# Substitutions in a nanobody designed against a winged helix protein

The starting design was a 121-residue nanobody that sat against helices and adjoining loops of its target, a winged helix DNA-binding domain-containing protein from Microbacteriaceae. All structures and outcomes described here were predicted computationally and have not been verified by experiment.

Target sequence: MTLAPQHPRHRLDDLLQNAVRFSIMAALDRATTLGFREVRDAVEITDSALSKQVSALEAAGYLSVGKSFAGKMPRTSLTMTTEGRSAWRSHLAALREIAGIPD

Starting nanobody: EVQLVESGGGLVKPGGSLRLSCAASGFTFSSLIMAWFRQAPGKEREFVSAIILGVYTFYVDSVKGRFTISRDNAKNSLYLQMNSLRAEDTAVYYCAAVSLSGDESGGPAYWGQGTLVTVSS

Predicted complex (target, then binder):
Amino acid sequence: MTLAPQHPRHRLDDLLQNAVRFSIMAALDRATTLGFREVRDAVEITDSALSKQVSALEAAGYLSVGKSFAGKMPRTSLTMTTEGRSAWRSHLAALREIAGIPD
Amino acid sequence: EVQLVESGGGLVKPGGSLRLSCAASGFTFSSLIMAWFRQAPGKEREFVSAIILGVYTFYVDSVKGRFTISRDNAKNSLYLQMNSLRAEDTAVYYCAAVSLSGDESGGPAYWGQGTLVTVSS
Repeated sequence: MTLAPQHPRHRLDDLLQNAVRFSIMAALDRATTLGFREVRDAVEITDSALSKQVSALEAAGYLSVGKSFAGKMPRTSLTMTTEGRSAWRSHLAALREIAGIPD
Repeated sequence: EVQLVESGGGLVKPGGSLRLSCAASGFTFSSLIMAWFRQAPGKEREFVSAIILGVYTFYVDSVKGRFTISRDNAKNSLYLQMNSLRAEDTAVYYCAAVSLSGDESGGPAYWGQGTLVTVSS
């Protein structure tokens, strides 16, 4: 049987269905690169919870982790990748279709 | 049974403010997009604003910078703060909910009965 066009829910990204991972990507959409603590505070979670979710998103290729220094202080930065931005935009487009939100 | 009940509508002069509330009950908590729509006399219902998972917001261009959508998950309530109101904002405002697990094609599955906002001098 040849399938008709699918309901937009079938285009939802399973990784981004999680509210915490969704919130991380939403923050990075606005700024592209943020420090680990900036994301932690914006998403309102613990260091360990953020680290776990960052690992999942990094494994999927949606963000990358950068190490640098501000003076002598080590800094961890989180950057949305090109692949992550594409996945994010596709996920939002599907949600907008489901909700009836105009472009 | 899902129920959405709007309140906070009324008569206000141009440039004034109103805060609309939508109390939700009977909700399956797991997946929702909450939205405001409005319908002016003689016109089709139009999208105003939506909030996804309490964090990602959308607005129709005509209300950007004037209206703010928010959600209080503990009270299961949706809000629309409307500032700098204009005559063209006169409409019945509807709270709506969209289930991400739904069998429905496009658009919200659940609607309130509406609250009237009249902006007139």

Residues were numbered sequentially along each chain, without an antibody numbering scheme. The nanobody's second binding loop, CDR2, gathered Ile52, Leu53, Val55 and Tyr56 around target Phe22. Ile33 of CDR1, with Val98 and Leu100 of CDR3, covered a hydrophobic patch formed by target Leu95, Ile98 and Ala99. Binder Phe47, Ala50 and Phe58 met Ile101 in the target's tail.

## Round 1: glutamate 104 to serine

Changing glutamate 104 to serine made no appreciable difference to predicted binding. This CDR3 glutamate had formed a backbone hydrogen bond with target His7, whereas serine made no stable contact, which suggested that the bond contributed little. The starting design remained the incumbent, the best design so far.

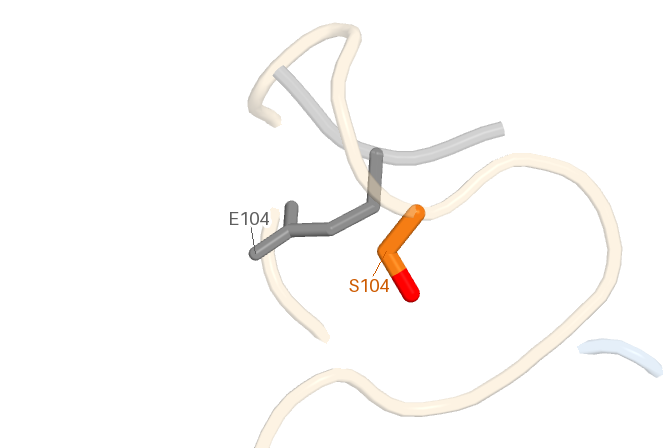
Glutamate 104 to serine, with the old side chain gray and the new one orange; target residues, blue in close-ups, were too distant to be drawn here. Throughout, dashed lines are the polar contacts of just the one model drawn; the discussion ignores those that don't recur across predictions.

## Round 2: valine 98 to phenylalanine

The substitution of valine 98 to phenylalanine gave a poorer predicted binder and was discarded. Valine had rested against target Ile98 and Ala99, but the variant could not be placed reliably on the target. Both side chains are hydrophobic, so the bulk of the ring was the likely difficulty.

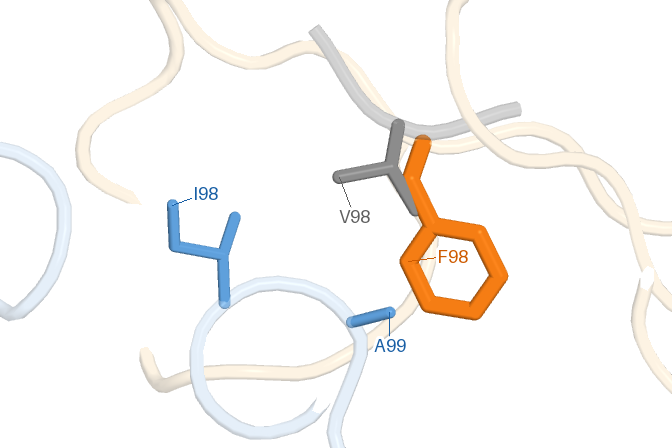
Valine 98 to phenylalanine, with target Ile98 and Ala99.

## Round 3: leucine 53 to isoleucine

With leucine 53 changed to isoleucine, predicted binding was about the same, and the incumbent stayed. Isoleucine kept this CDR2 position's contact with target Phe22 and also reached Ala19. The site appeared to accept either branching pattern, and the added contact brought no evident benefit.

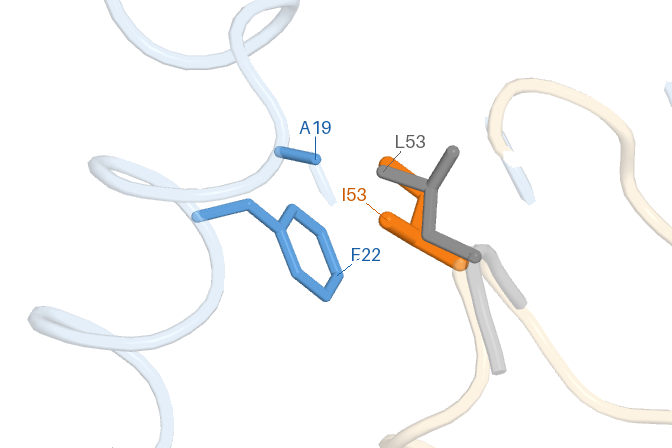
Leucine 53 to isoleucine, beside target Ala19 and Phe22.

## Round 4: isoleucine 33 to tyrosine and serine 99 to glycine

Together, isoleucine 33 to tyrosine and serine 99 to glycine made a poorer predicted binder, and neither was kept. Ile33 had lain against target Leu95 and Ala99, while Ser99 had no consistent partner. The variant's binding geometry was uncertain. Tyrosine may have crowded the hydrophobic patch, or glycine may have loosened CDR3, but the effects could not be separated.

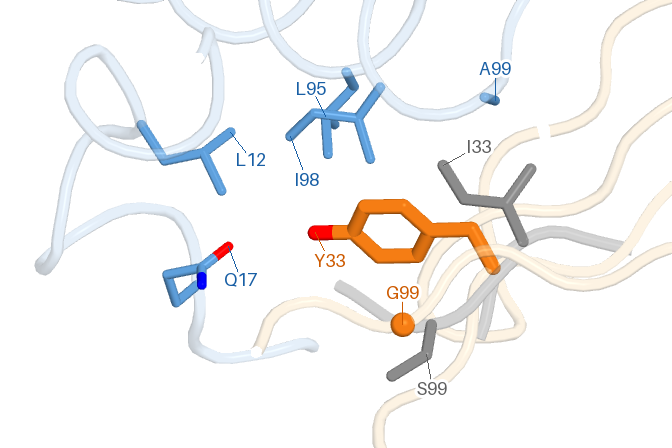
Isoleucine 33 to tyrosine and serine 99 to glycine, with target Leu12, Gln17, Leu95, Ile98 and Ala99.

## Round 5: leucine 32 to glycine and serine 105 to aspartate

Pairing leucine 32 to glycine with serine 105 to aspartate produced a comparable predicted binder, which was not adopted. Position 32 in CDR1 made no lasting target contact in either form. Ser105 in CDR3 had grazed target His7, and aspartate grazed both His7 and Arg9. Its negative charge could complement arginine, but the approach was probably too marginal to matter.

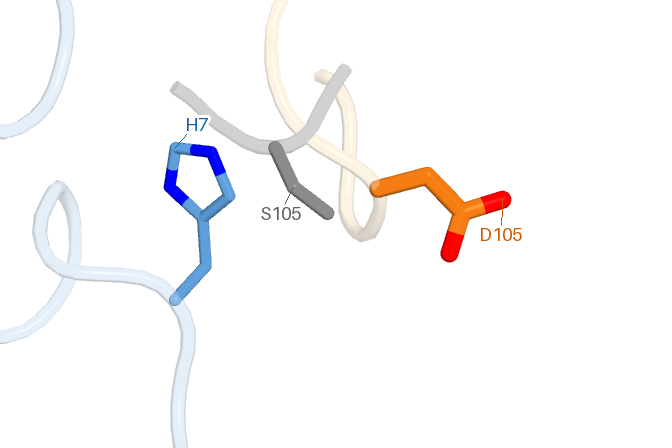
Serine 105 to aspartate near target His7, with the old binder superimposed on the new pose.

## Round 6: phenylalanine 58 to tyrosine

Predicted binding was essentially unchanged by phenylalanine 58 to tyrosine, so the incumbent stood. Either ring lay against target Arg96 and Ile101, and the added hydroxyl offered no apparent advantage. Elsewhere in CDR2, Leu53 gained contact with target Ala19 while Val55 lost contact with target Phe22.

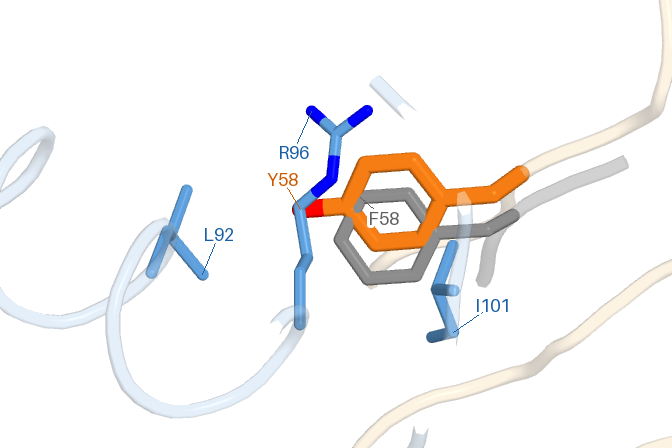
Phenylalanine 58 to tyrosine, with target Leu92, Arg96 and Ile101.

## Round 7: phenylalanine 58 to threonine and leucine 100 to aspartate

The variant combining phenylalanine 58 to threonine and leucine 100 to aspartate was a poorer predicted binder and was dropped. Phe58 had contacted target Arg96 and Ile101, and Leu100 had covered target Leu95 and Ile98. No dependable arrangement emerged for the variant. Both substitutions removed hydrophobic surface, and aspartate would be costly to bury among nonpolar side chains, so either could have been responsible.

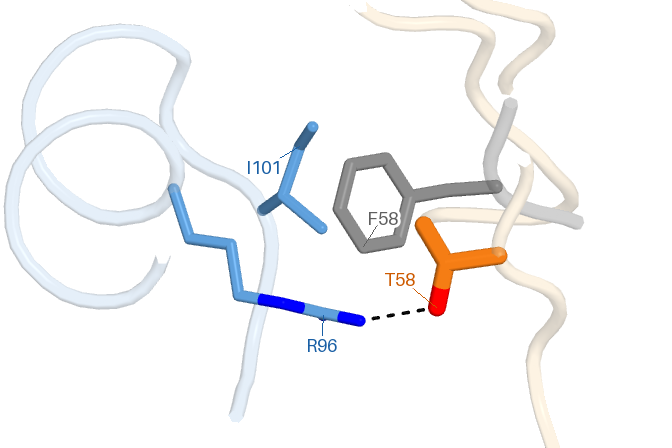
Phenylalanine 58 to threonine, with target Arg96 and Ile101.

## Round 8: leucine 53 to isoleucine and glycine 107 to tryptophan

Introducing leucine 53 to isoleucine alongside glycine 107 to tryptophan yielded a poorer predicted binder, leaving the incumbent in place. Leu53 had touched target Phe22, and the backbone of Gly107 in CDR3 had hydrogen-bonded to that of target Ile98. The variant's position on the target was unresolved. Because isoleucine alone had been neutral in round 3, tryptophan was the likelier cause, perhaps finding no room where the backbones came so close.

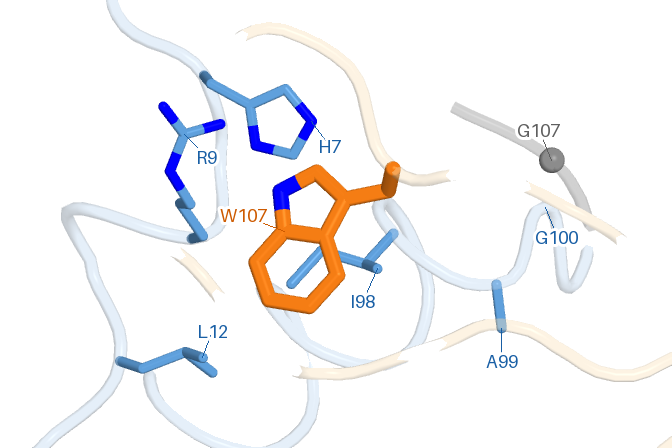
Glycine 107 to tryptophan, overlaid on the earlier design's pose, with target His7, Arg9, Leu12, Ile98, Ala99 and Gly100.

## Round 9: leucine 100 to glycine

Changing leucine 100 to glycine made the nanobody a poorer predicted binder, and leucine was retained. The substitution removed the side chain that had covered target Leu95 and Ile98, and the complex could no longer be modelled with confidence. Lost hydrophobic packing was a plausible reason, consistent with round 7, although greater loop flexibility may have contributed.

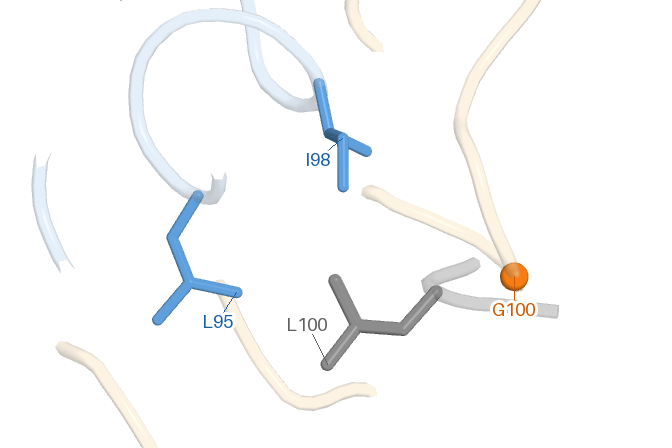
Leucine 100 to glycine, beside target Leu95 and Ile98.

## Round 10: serine 105 to asparagine

Serine 105 to asparagine gave neither a better nor a poorer predicted binder and was not carried forward. Serine's glancing contact with target His7 disappeared, while binder Leu53 picked up target Ala19. As in round 5, position 105 seemed peripheral to the interface.

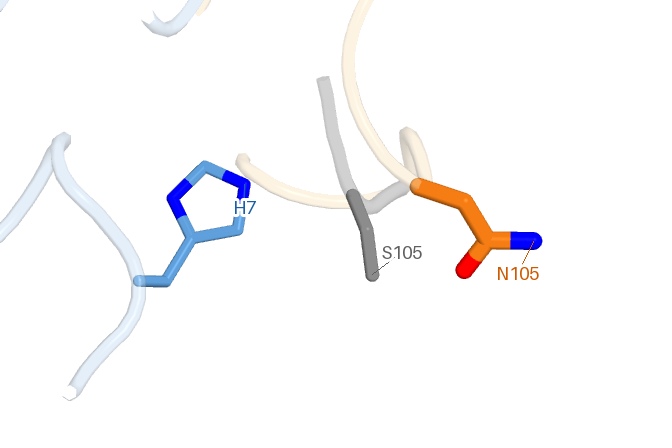
Serine 105 to asparagine, with target His7.

## Round 11: phenylalanine 58 to isoleucine

The substitution of phenylalanine 58 to isoleucine produced a better predicted binder, which became the incumbent. Isoleucine met the same target residues, Arg96 and Ile101, and binder Ala50 lost its contact with Ile101, so the contacts alone did not explain the gain. A branched aliphatic side chain may have fitted this surface more closely than the flat ring of phenylalanine or tyrosine.

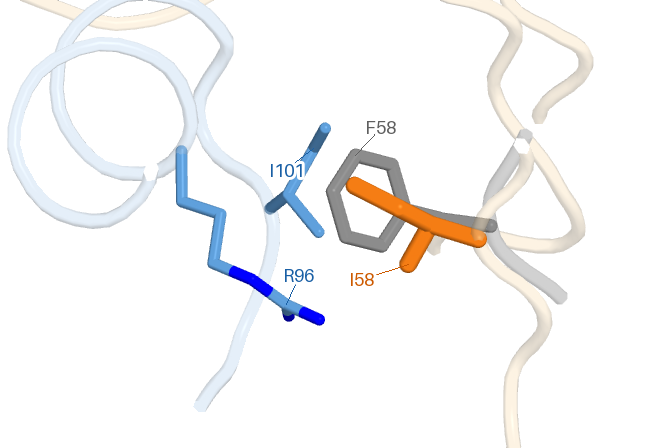
Phenylalanine 58 to isoleucine, with target Arg96 and Ile101.

## Round 12: leucine 53 to methionine

With leucine 53 changed to methionine, the design was a better predicted binder, and Met53 joined Ile58 in the incumbent. Leucine had by then been touching target Ala19 and Phe22. Methionine kept both and extended to Gln17. Its longer, flexible side chain may have followed the surface more readily than leucine or isoleucine while remaining hydrophobic.

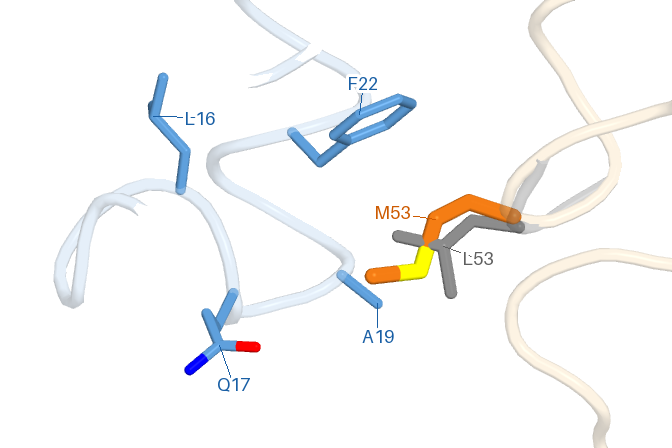
Leucine 53 to methionine, with target Leu16, Gln17, Ala19 and Phe22.

## Round 13: tyrosine 56 to isoleucine

Tyrosine 56 to isoleucine resulted in a poorer predicted binder and was set aside. In the incumbent, this CDR2 tyrosine lay against target Phe22, Trp88 and Leu92, whereas isoleucine fell short of Leu92. Binder Ile52 also lost target Leu95, although binder Ala50 and Val98 regained target Ile101 and Ile98, respectively. This partly aromatic site probably suited the reach and flat face of tyrosine.

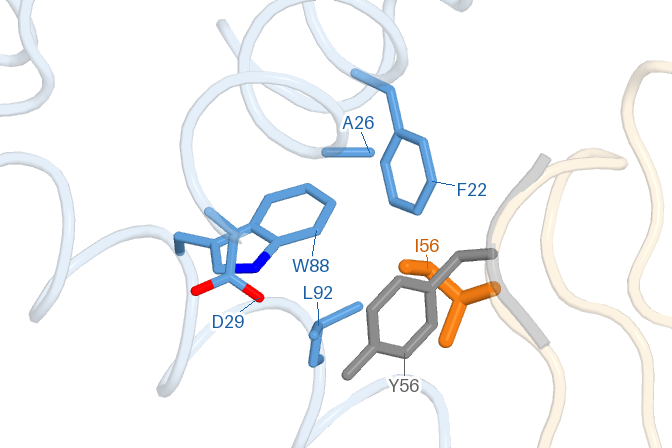
Tyrosine 56 to isoleucine, among target Phe22, Ala26, Asp29, Trp88 and Leu92.

## Round 14: leucine 32 to glycine and valine 98 to isoleucine

Combining leucine 32 to glycine with valine 98 to isoleucine gave a better predicted binder, and both entered the incumbent. Position 32 again had no stable target contact. Binder Val98 had been touching only target Ala99, whereas isoleucine also reached the target's own Ile98. That target residue in turn lost its contact with binder Leu100 and its backbone hydrogen bond with binder Gly107.

Isoleucine's extra carbon plausibly filled a space too small for the phenylalanine of round 2. Neither substitution was tested alone, however, so the gain belonged to the pair.

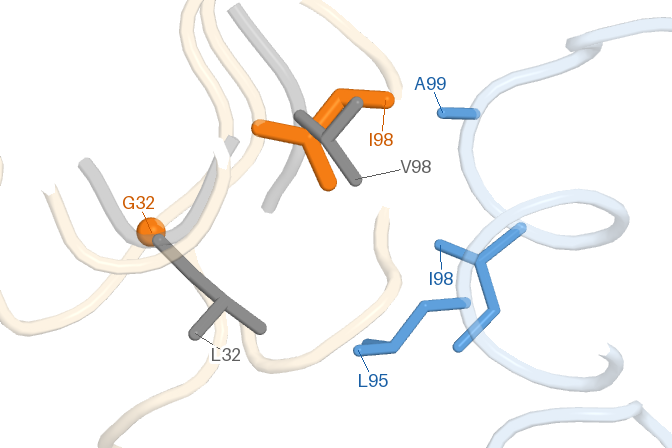
Valine 98 to isoleucine and leucine 32 to glycine, with target Leu95, Ile98 and Ala99.

## Round 15: valine 55 to methionine

Changing valine 55 to methionine led to a poorer predicted binder, so valine stayed. Both side chains met target Phe22 and Ser23 from CDR2, leaving the decline unexplained by contacts. Compact valine may have been easier to accommodate against the helix.

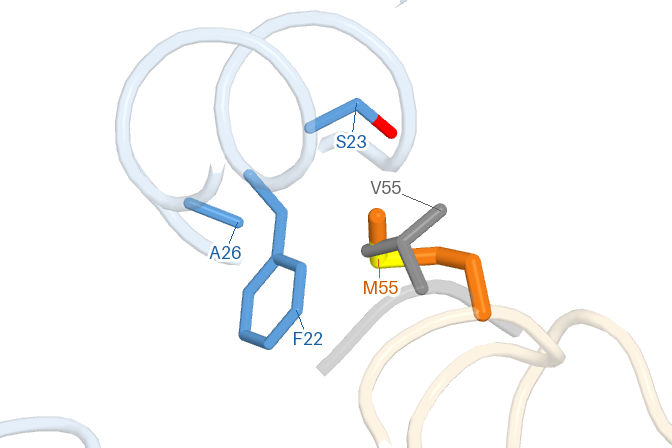
Valine 55 to methionine, with target Phe22, Ser23 and Ala26.

## Round 16: valine 55 to tyrosine

The valine 55 to tyrosine variant was a far poorer predicted binder and was rejected. Tyrosine kept target Ser23 but exchanged Phe22 for Ala26, while binder Met53 gained a contact with target Gln17 that the incumbent no longer made. Together with round 15, this suggested limited room at position 55, with a rigid ring tolerated less well than a flexible chain.

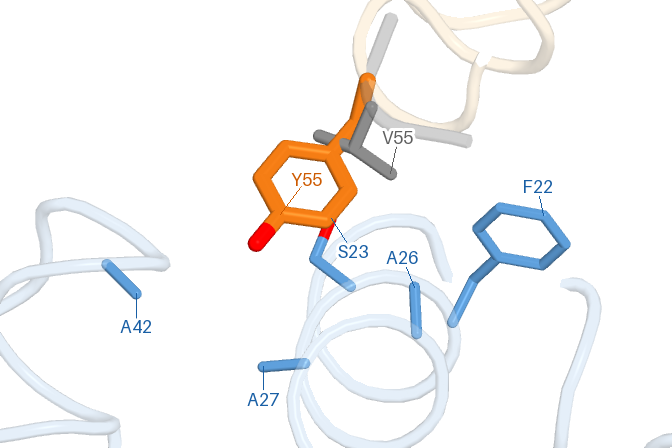
Valine 55 to tyrosine, with target Phe22, Ser23, Ala26, Ala27 and Ala42.

## Round 17: tyrosine 56 to tryptophan

With tyrosine 56 changed to tryptophan, the nanobody was a poorer predicted binder, and the incumbent held. Tryptophan preserved the contacts with target Phe22, Trp88 and Leu92 and added Ala26 and Asp29, so lost contacts could not account for the result. Since smaller isoleucine had also fared worse, tyrosine's size and shape seemed the closest match of those tried.

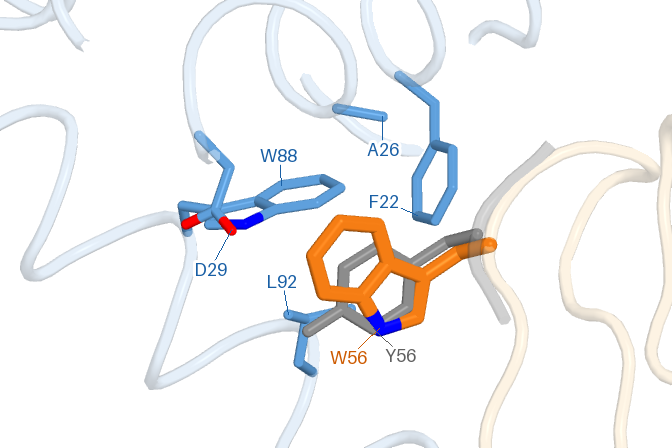
Tyrosine 56 to tryptophan, among target Phe22, Ala26, Asp29, Trp88 and Leu92.

## The final design

The best design overall came from round 14. It was a far better predicted binder than the starting nanobody, with a confidently modelled interface. It carried leucine 32 to glycine, leucine 53 to methionine, phenylalanine 58 to isoleucine and valine 98 to isoleucine.

Final nanobody: EVQLVESGGGLVKPGGSLRLSCAASGFTFSSGIMAWFRQAPGKEREFVSAIIMGVYTIYVDSVKGRFTISRDNAKNSLYLQMNSLRAEDTAVYYCAAISLSGDESGGPAYWGQGTLVTVSS

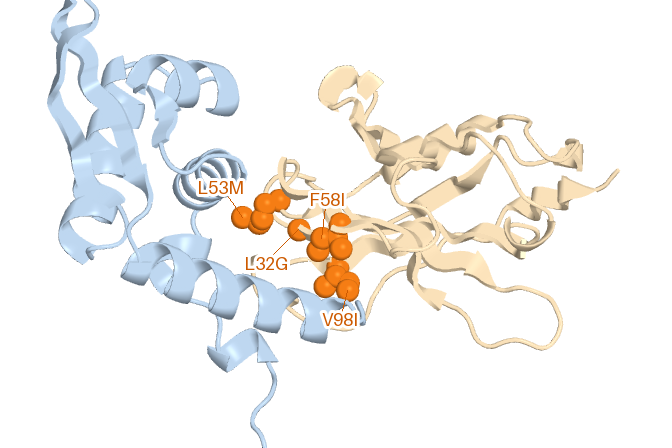
The final complex, with the target pale blue, the binder pale orange and the side chains that differ from the start as orange spheres.

## What the predictions favored

The predictions favored a largely hydrophobic interface with closely matched side-chain sizes. Around target Phe22, this meant binder Ile52, a flexible methionine at 53, a compact valine at 55 and a tyrosine at 56 that also reached target Trp88 and Leu92. Target Leu95, Ile98 and Ala99 were best covered by aliphatic side chains, namely binder Ile33, Leu100 and Ile98, the last introduced together with Gly32. Against target Arg96 and Ile101, isoleucine at 58 was preferred to either aromatic residue tried, while framework Phe47 lay along the target's tail. Binder Phe47 and Ile52 were never varied, so their roles rested on contacts alone.

The predictions argued against larger side chains at binder position 55, especially tyrosine, and against phenylalanine at 98, glycine at 100, and isoleucine or tryptophan at 56. Tryptophan at 107 was probably unfavorable too, while Tyr33, Gly99, Thr58 and Asp100 appeared only in poorer pairs and could not be judged individually. Polar substitutions at 104 and 105 made little difference. Overall, the models favored modest reshaping of hydrophobic side chains already at the interface over adding bulk to reach more of the target.